Point mutants of a minibinder against PTS cellobiose transporter subunit IIB

The binder covers a largely nonpolar surface of helices and loops on PTS cellobiose transporter subunit IIB from Lactobacillales. A proline-rich stretch presents valine, isoleucine, tyrosine and methionine side chains, with polar groups nearby. The 63-residue binder meets this surface mainly through its first two helices.

Target sequence: MKRALIICAGGMSSSLIAKKTTDYLQGKGKDIELDATSQSQGAKMIEKDEFDLYLVSPQTKMYFSSLEKAANKKGKPIVNIPPQAYVPIPMGIEKMAKLVENNI

Starting binder sequence: PPFTPEDVRLFLQVFYEMYEGKPTATALAMARGTIKASGITSPREIAFLMREFREVLRRRRAQ

Predicted starting complex, target first:
Amino acid sequence: MKRALIICAGGMSSSLIAKKTTDYLQGKGKDIELDATSQSQGAKMIEKDEFDLYLVSPQTKMYFSSLEKAANKKGKPIVNIPPQAYVPIPMGIEKMAKLVENNI
Amino acid sequence: PPFTPEDVRLFLQVFYEMYEGKPTATALAMARGTIKASGITSPREIAFLMREFREVLRRRRAQ
């Protein structure tokens, strides 16, 4: 099981996007699970080292550099989520899933 | 693949979260770009989502 973490602004949308993307990936037979946390918890969650990929939401991209430093210390990849991958329609979930597969 | 009223509401909530900090014209232009980049090609669906998002911005900014 590989795990990816969405670092978000704290809205409830990220948990639903994480769930929809997890269901999509597992429906394709990929053993990948997404979860979400707020940007204020982002560095703490990276320090716990429980994830294989970090994803920074569009509205929190200003924190990317500091989060990247934390992820690099743990040797883990971190990427920005483009806005079109952060929308909870089927085509957006497909783009999020592809982003995860390409970077995890 | 069907869009439900709940999916539309969540879509608008995500747009607000992403673009609320921008001037109205900028927020609308960015939302339109994201809708198109998502693969939505129907002019009617684009116009509907843009109208709904404009109304969300108006209501929230009038407070």
């Amino acid at each position: 099981m590989k795990r990816a973490l969405i670092i978000c602004a704290g809205g409830m949308s990220s948990s639903l996007i994480a769930k929809k993307t997890t269901d999509y990936l597992q429906g394709k037979g990929k053993d990948i699970e997404l979860d979400a946390t707020s940007q204020s918890q982002g560095a703490k969650m990276i320090e716990k080292d429980e994830f294989d990929l970090y994803l920074v939401s569009p509205q929190t991209k200003m924190y990317f550099s500091s989060l990247e430093k934390a992820a690099n210390k743990k040797g883990k990849p971190i990427v920005n989520i483009p806005p079109q991958a952060y929308v909870p329609i089927p085509m957006g979930i497909e783009k999020m899933a592809k982003l995860v597969e390409n970077n995890i | 693949p069907p869009f439900t009223p709940e999916d539309v509401r969540l879509f608008l909530q995500v747009f607000y979260e992403m673009y609320e900090g921008k001037p109205t014209a900028t927020a609308l232009a960015m939302a339109r770009g994201t809708i198109k980049a998502s693969g939505i090609t129907s002019p009617r669906e684009i116009a509907f989502l843009m109208r709904e998002f404009r109304e969300v911005l108006r209501r929230r900014r009038a407070q």

All structures and binding effects here are computed, and would need experiments to confirm them. Each mutant carries one binder mutation and is compared with the working design, the best sequence up to that point.

1. p.Leu10Phe is predicted to leave the binder about as potent as before. In helix 1, Leu10 rests against target Leu16 and Pro88. Phenylalanine keeps both and reaches target Lys20. Elsewhere, contacts form with target Gly11, Ser13 and Ile17, while binder Phe3 and Phe11 lose target Ile89. The gains and losses may cancel, and Leu10 stays.

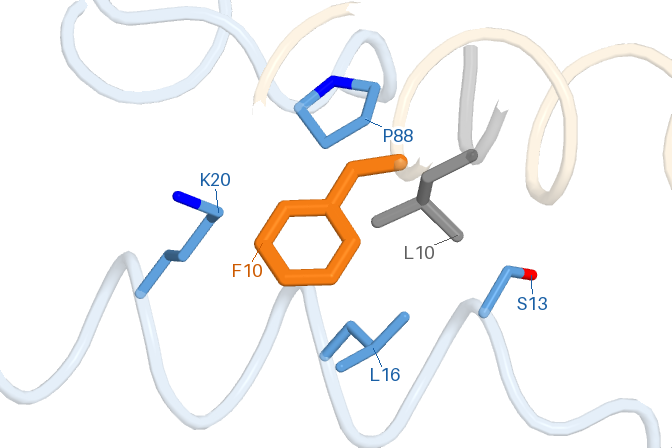
Binder p.Leu10Phe, with the old side chain in gray, the new one in orange, and target Ser13, Leu16, Lys20 and Pro88 in blue. The close-ups each come from a single predicted structure, whose polar contacts are dashed; the description keeps to bonds found in a majority of the models.

2. For p.Ser38Val, the direction of predicted binding is sharply upward. Ser38, in helix 2, only grazes target Gln84, Val87, Met91 and Lys95. Valine packs against Gln84 and Met91, and its backbone hydrogen-bonds to Lys95. Binder Met18 also gains target Tyr86. A branched nonpolar side chain probably fills this site better than a small hydroxyl-bearing one. Val38 enters the working design.

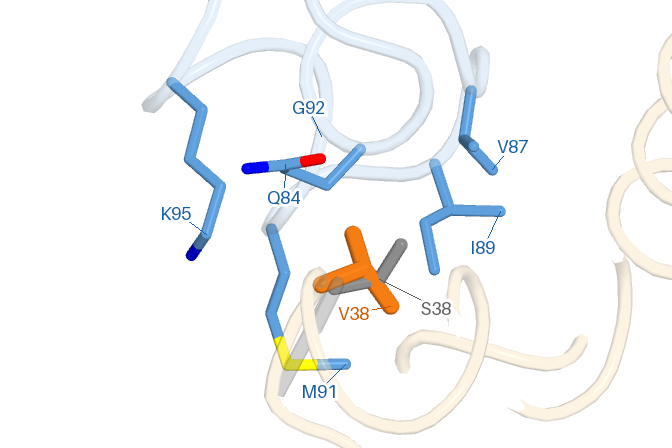
Binder p.Ser38Val among target Gln84, Val87, Met91 and Lys95.

3. The computed effect of p.Asp7Phe on binding is detrimental. Both side chains touch target Ile89 from helix 1. Binder Phe15 and Val38 gain target Val87, but binder Phe11 loses target Ile89, binder Ile40 loses target Met91, and the backbone hydrogen bond to target Lys95 disappears. The ring may unsettle the interface without finding a new partner of its own. Asp7 is retained.

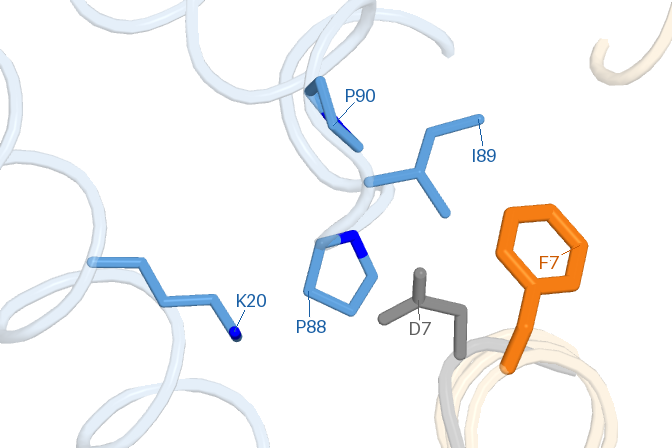
Binder p.Asp7Phe with target Lys20, Pro88, Ile89 and Pro90.

4. The affinity of the p.Thr34His mutant is estimated to be far lower than that of the working design. Thr34, in helix 2, lies against target Pro83. Histidine keeps that contact, hydrogen-bonds to the proline's backbone and reaches target Val87. Helix 1 gains contacts with target Ile89 and Ser13, but binder Leu10, Val14 and Met18 lose target Leu16, Tyr86 and Pro83, respectively. Accommodating the larger ring plausibly costs more in packing than the new bonds repay. Thr34 stays.

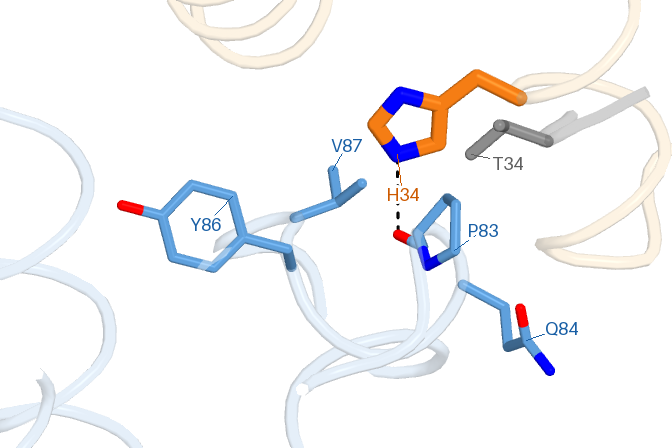
Binder p.Thr34His beside target Pro83, Gln84, Tyr86 and Val87.

5. Versus the working design, p.Leu10Ile is predicted to bind worse. Isoleucine touches target Leu16 and Pro88 just as leucine does, so the contacts offer no explanation. Since phenylalanine is tolerated in the starting design, branching next to the helix backbone may matter more than size. Leu10 is kept.

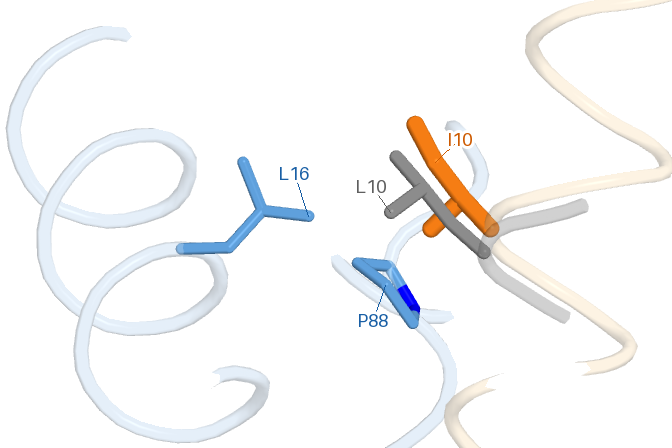
Binder p.Leu10Ile with target Leu16 and Pro88.

6. If the binder undergoes p.Phe11Glu, the complex is expected to form far less readily. Phe11, in helix 1, covers target Val87 and Ile89, whereas the mutant cannot be placed reliably on the target. Burying a carboxylate against these nonpolar side chains is probably costly. The mutation is not carried forward.

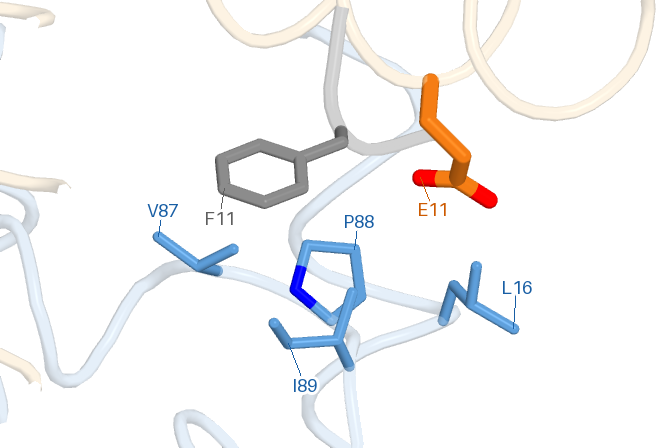
Binder p.Phe11Glu, laid onto the earlier design's pose, with target Leu16, Val87, Pro88 and Ile89.

7. p.Val38Asp is predicted to render the binder far less potent. Valine packs against target Gln84 and Met91, with a backbone hydrogen bond to target Lys95, but aspartate yields no dependable binding geometry. Despite the nearby lysine, the site appears to favor nonpolar packing over charge, consistent with its preference for valine over serine. Val38 remains.

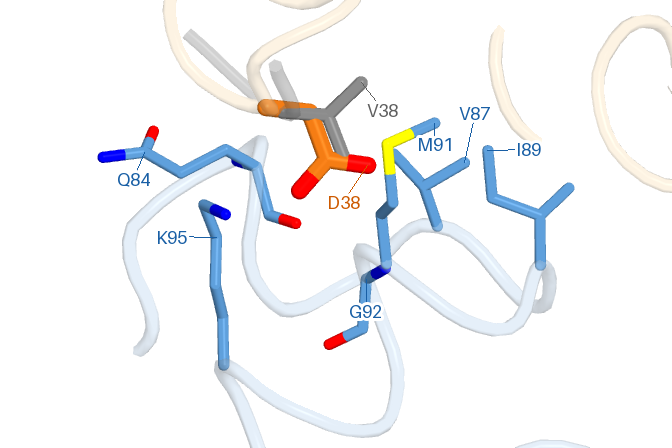
Binder p.Val38Asp, superimposed on the earlier design's pose, with target Gln84, Val87, Met91 and Lys95.

8. For p.Met18Ile, predicted binding shows no clear movement. Met18, in helix 1, contacts target Pro58, Pro83 and Tyr86. The shorter isoleucine gives up Pro83 and keeps the others, which suggests that nonpolar contact with Pro58 and Tyr86 suffices here. The working design keeps Met18.

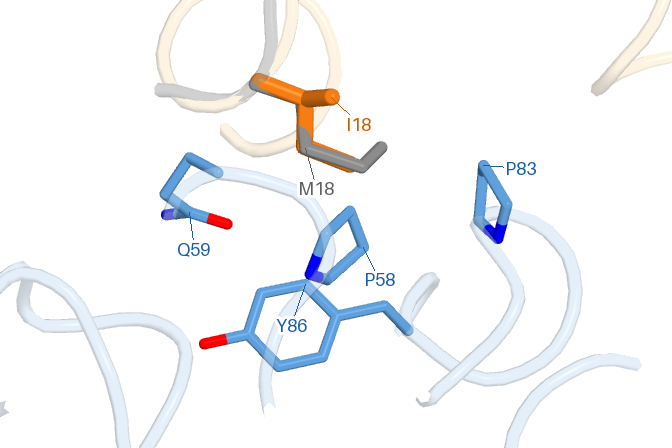
Binder p.Met18Ile among target Pro58, Gln59, Pro83 and Tyr86.

9. The modelled effect of p.Glu17Arg on binding is unfavorable. From helix 1, Glu17 lies against target Gly11 and hydrogen-bonds to target Ser13 and the backbone of target Met12. Arginine instead bonds to the backbone of target Gly10, and binder Met18 loses target Tyr86. The site seems suited to a carboxylate, which accepts hydrogen bonds where an arginine side chain donates them. Glu17 stays.

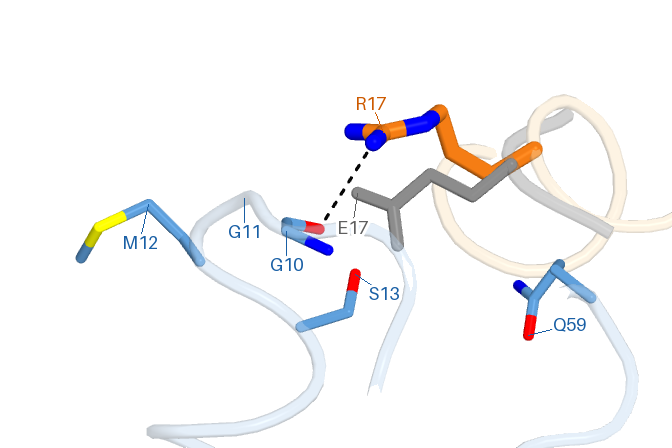
Binder p.Glu17Arg with target Gly10, Gly11, Met12, Ser13 and Gln59.

10. The affinity of the p.Glu17Asn mutant is estimated to be lower than that of the working design. Asparagine still hydrogen-bonds to target Ser13 but loses target Gly11 and Met12, and binder Met18 again parts from target Tyr86. Polarity alone appears insufficient, and the reach and charge of glutamate may both matter. Glu17 is retained.

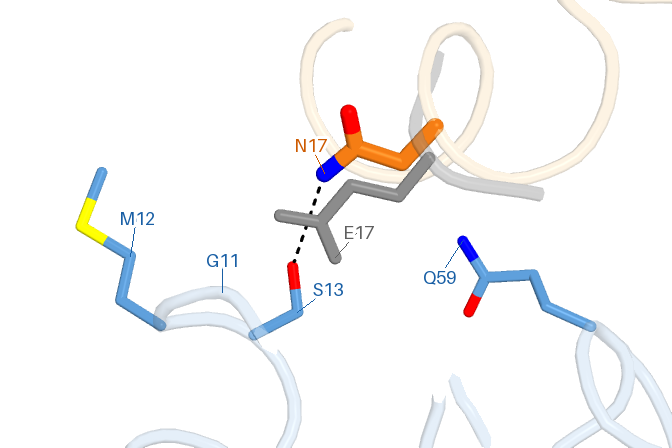
Binder p.Glu17Asn with target Gly11, Met12, Ser13 and Gln59.

11. Versus the working design, p.Phe11Ile is predicted to bind far better. Phenylalanine touches target Val87 and Ile89, and isoleucine only the latter. Binder Val38 now meets target Val87 and binder Glu17 bonds to the backbone of target Ser13, although binder Ile40 loses target Met91. A smaller side chain that stays nonpolar, unlike glutamate, may let both helices settle more favorably. Ile11 joins Val38 in the working design.

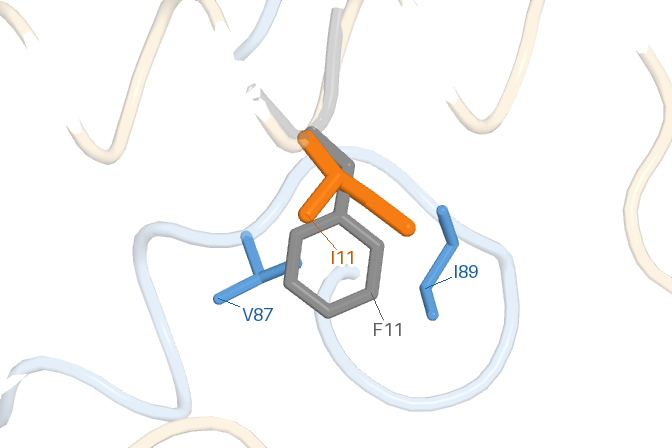
Binder p.Phe11Ile beside target Val87 and Ile89.

12. With p.Ala37Thr, the complex is expected to form about as readily as before. Either residue touches target Gln84 from helix 2, and the added hydroxyl and methyl groups find no further partner. Ala37 stays.

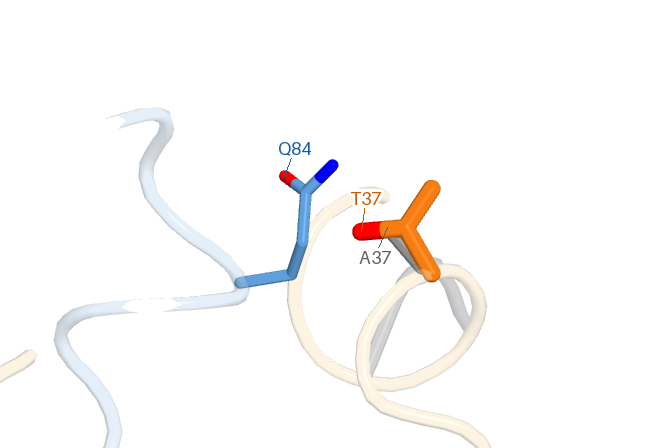
Binder p.Ala37Thr next to target Gln84.

13. p.Pro5Ala is predicted to render the binder neither more nor less potent. Neither residue, early in helix 1, makes lasting contact with the target, which probably accounts for the indifference. Pro5 is kept.

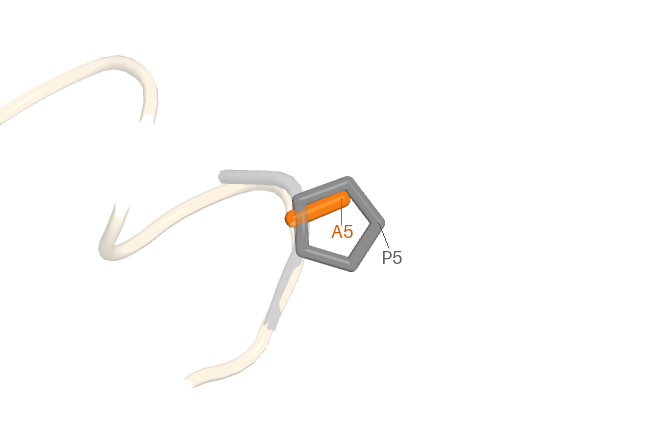
Binder p.Pro5Ala, with no target residue close enough to be drawn.

14. For p.Val38Asp, now made alongside binder Ile11, the direction of predicted binding is steeply downward. Valine here contacts target Gln84, Val87 and Met91 and keeps its backbone bond to target Lys95. The aspartate mutant again has no trustworthy placement, suggesting that this site disfavors a carboxylate with either residue at binder position 11. Val38 remains.

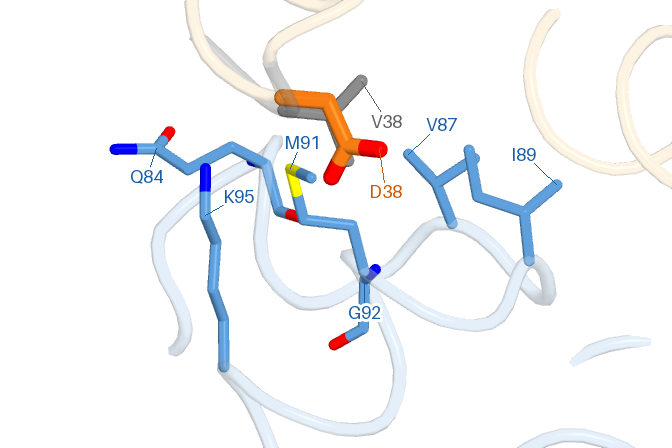
Binder p.Val38Asp among target Gln84, Val87, Met91 and Lys95.

15. The computed effect of p.Ala37Gln on binding is neutral. Like alanine and threonine, glutamine contacts only target Gln84, so its extra length may extend into solvent. Ala37 is retained.

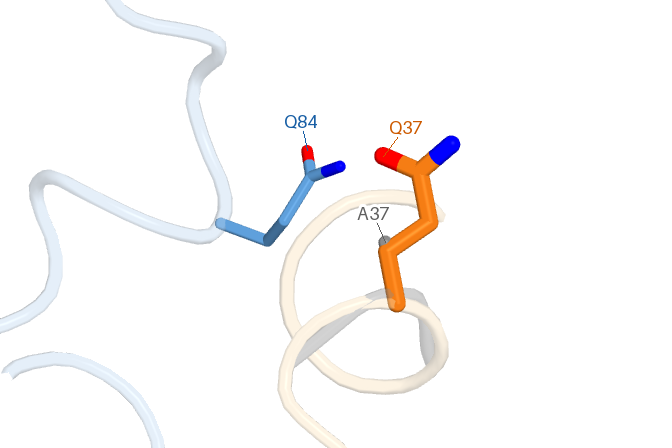
Binder p.Ala37Gln next to target Gln84.

16. The affinity of the p.Phe3Leu mutant is estimated to be higher than that of the working design. In the loop before helix 1, both side chains merely brush target Ile89, so the contacts leave the gain unexplained. Leu3 is carried forward.

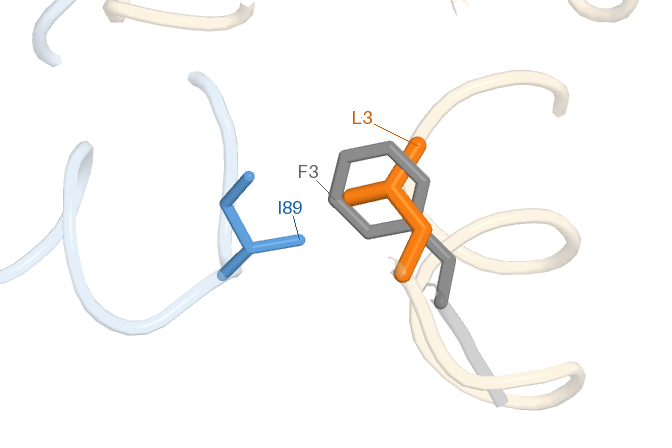
Binder p.Phe3Leu near target Ile89.

The best design overall combines p.Phe3Leu, p.Phe11Ile and p.Ser38Val. It is predicted to bind far better than the starting design, and its interface is modelled with confidence.

Final binder sequence: PPLTPEDVRLILQVFYEMYEGKPTATALAMARGTIKAVGITSPREIAFLMREFREVLRRRRAQ

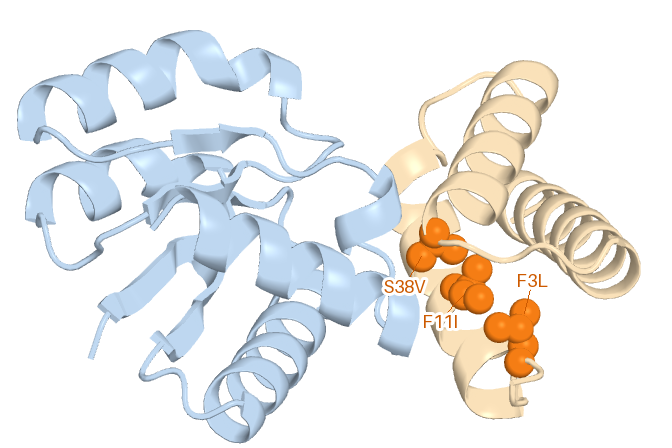
The whole final complex, with the target in pale blue, the binder in pale orange and the side chains that differ from the start as orange spheres.

Against this target, the predictions favor compact nonpolar side chains at binder positions 11 and 38: isoleucine against target Ile89, and valine against target Gln84, Val87 and Met91, with a backbone hydrogen bond to target Lys95. Binder Leu10, Val14 and Met18 extend the nonpolar face over target Leu16, Pro58, Pro83, Tyr86 and Pro88, with phenylalanine tolerated at position 10 and isoleucine at 18. The favored polar anchor is binder Glu17, which engages target Gly11 through Ser13, accompanied by a hydrogen bond from the untested binder Gln13 to that serine. Leucine is preferred to phenylalanine at binder position 3, while positions 5 and 37 accept the substitutions tried. The predictions disfavor acidic residues at binder positions 11 and 38, bulky rings in place of Asp7 or Thr34, isoleucine at 10, and arginine or asparagine at 17.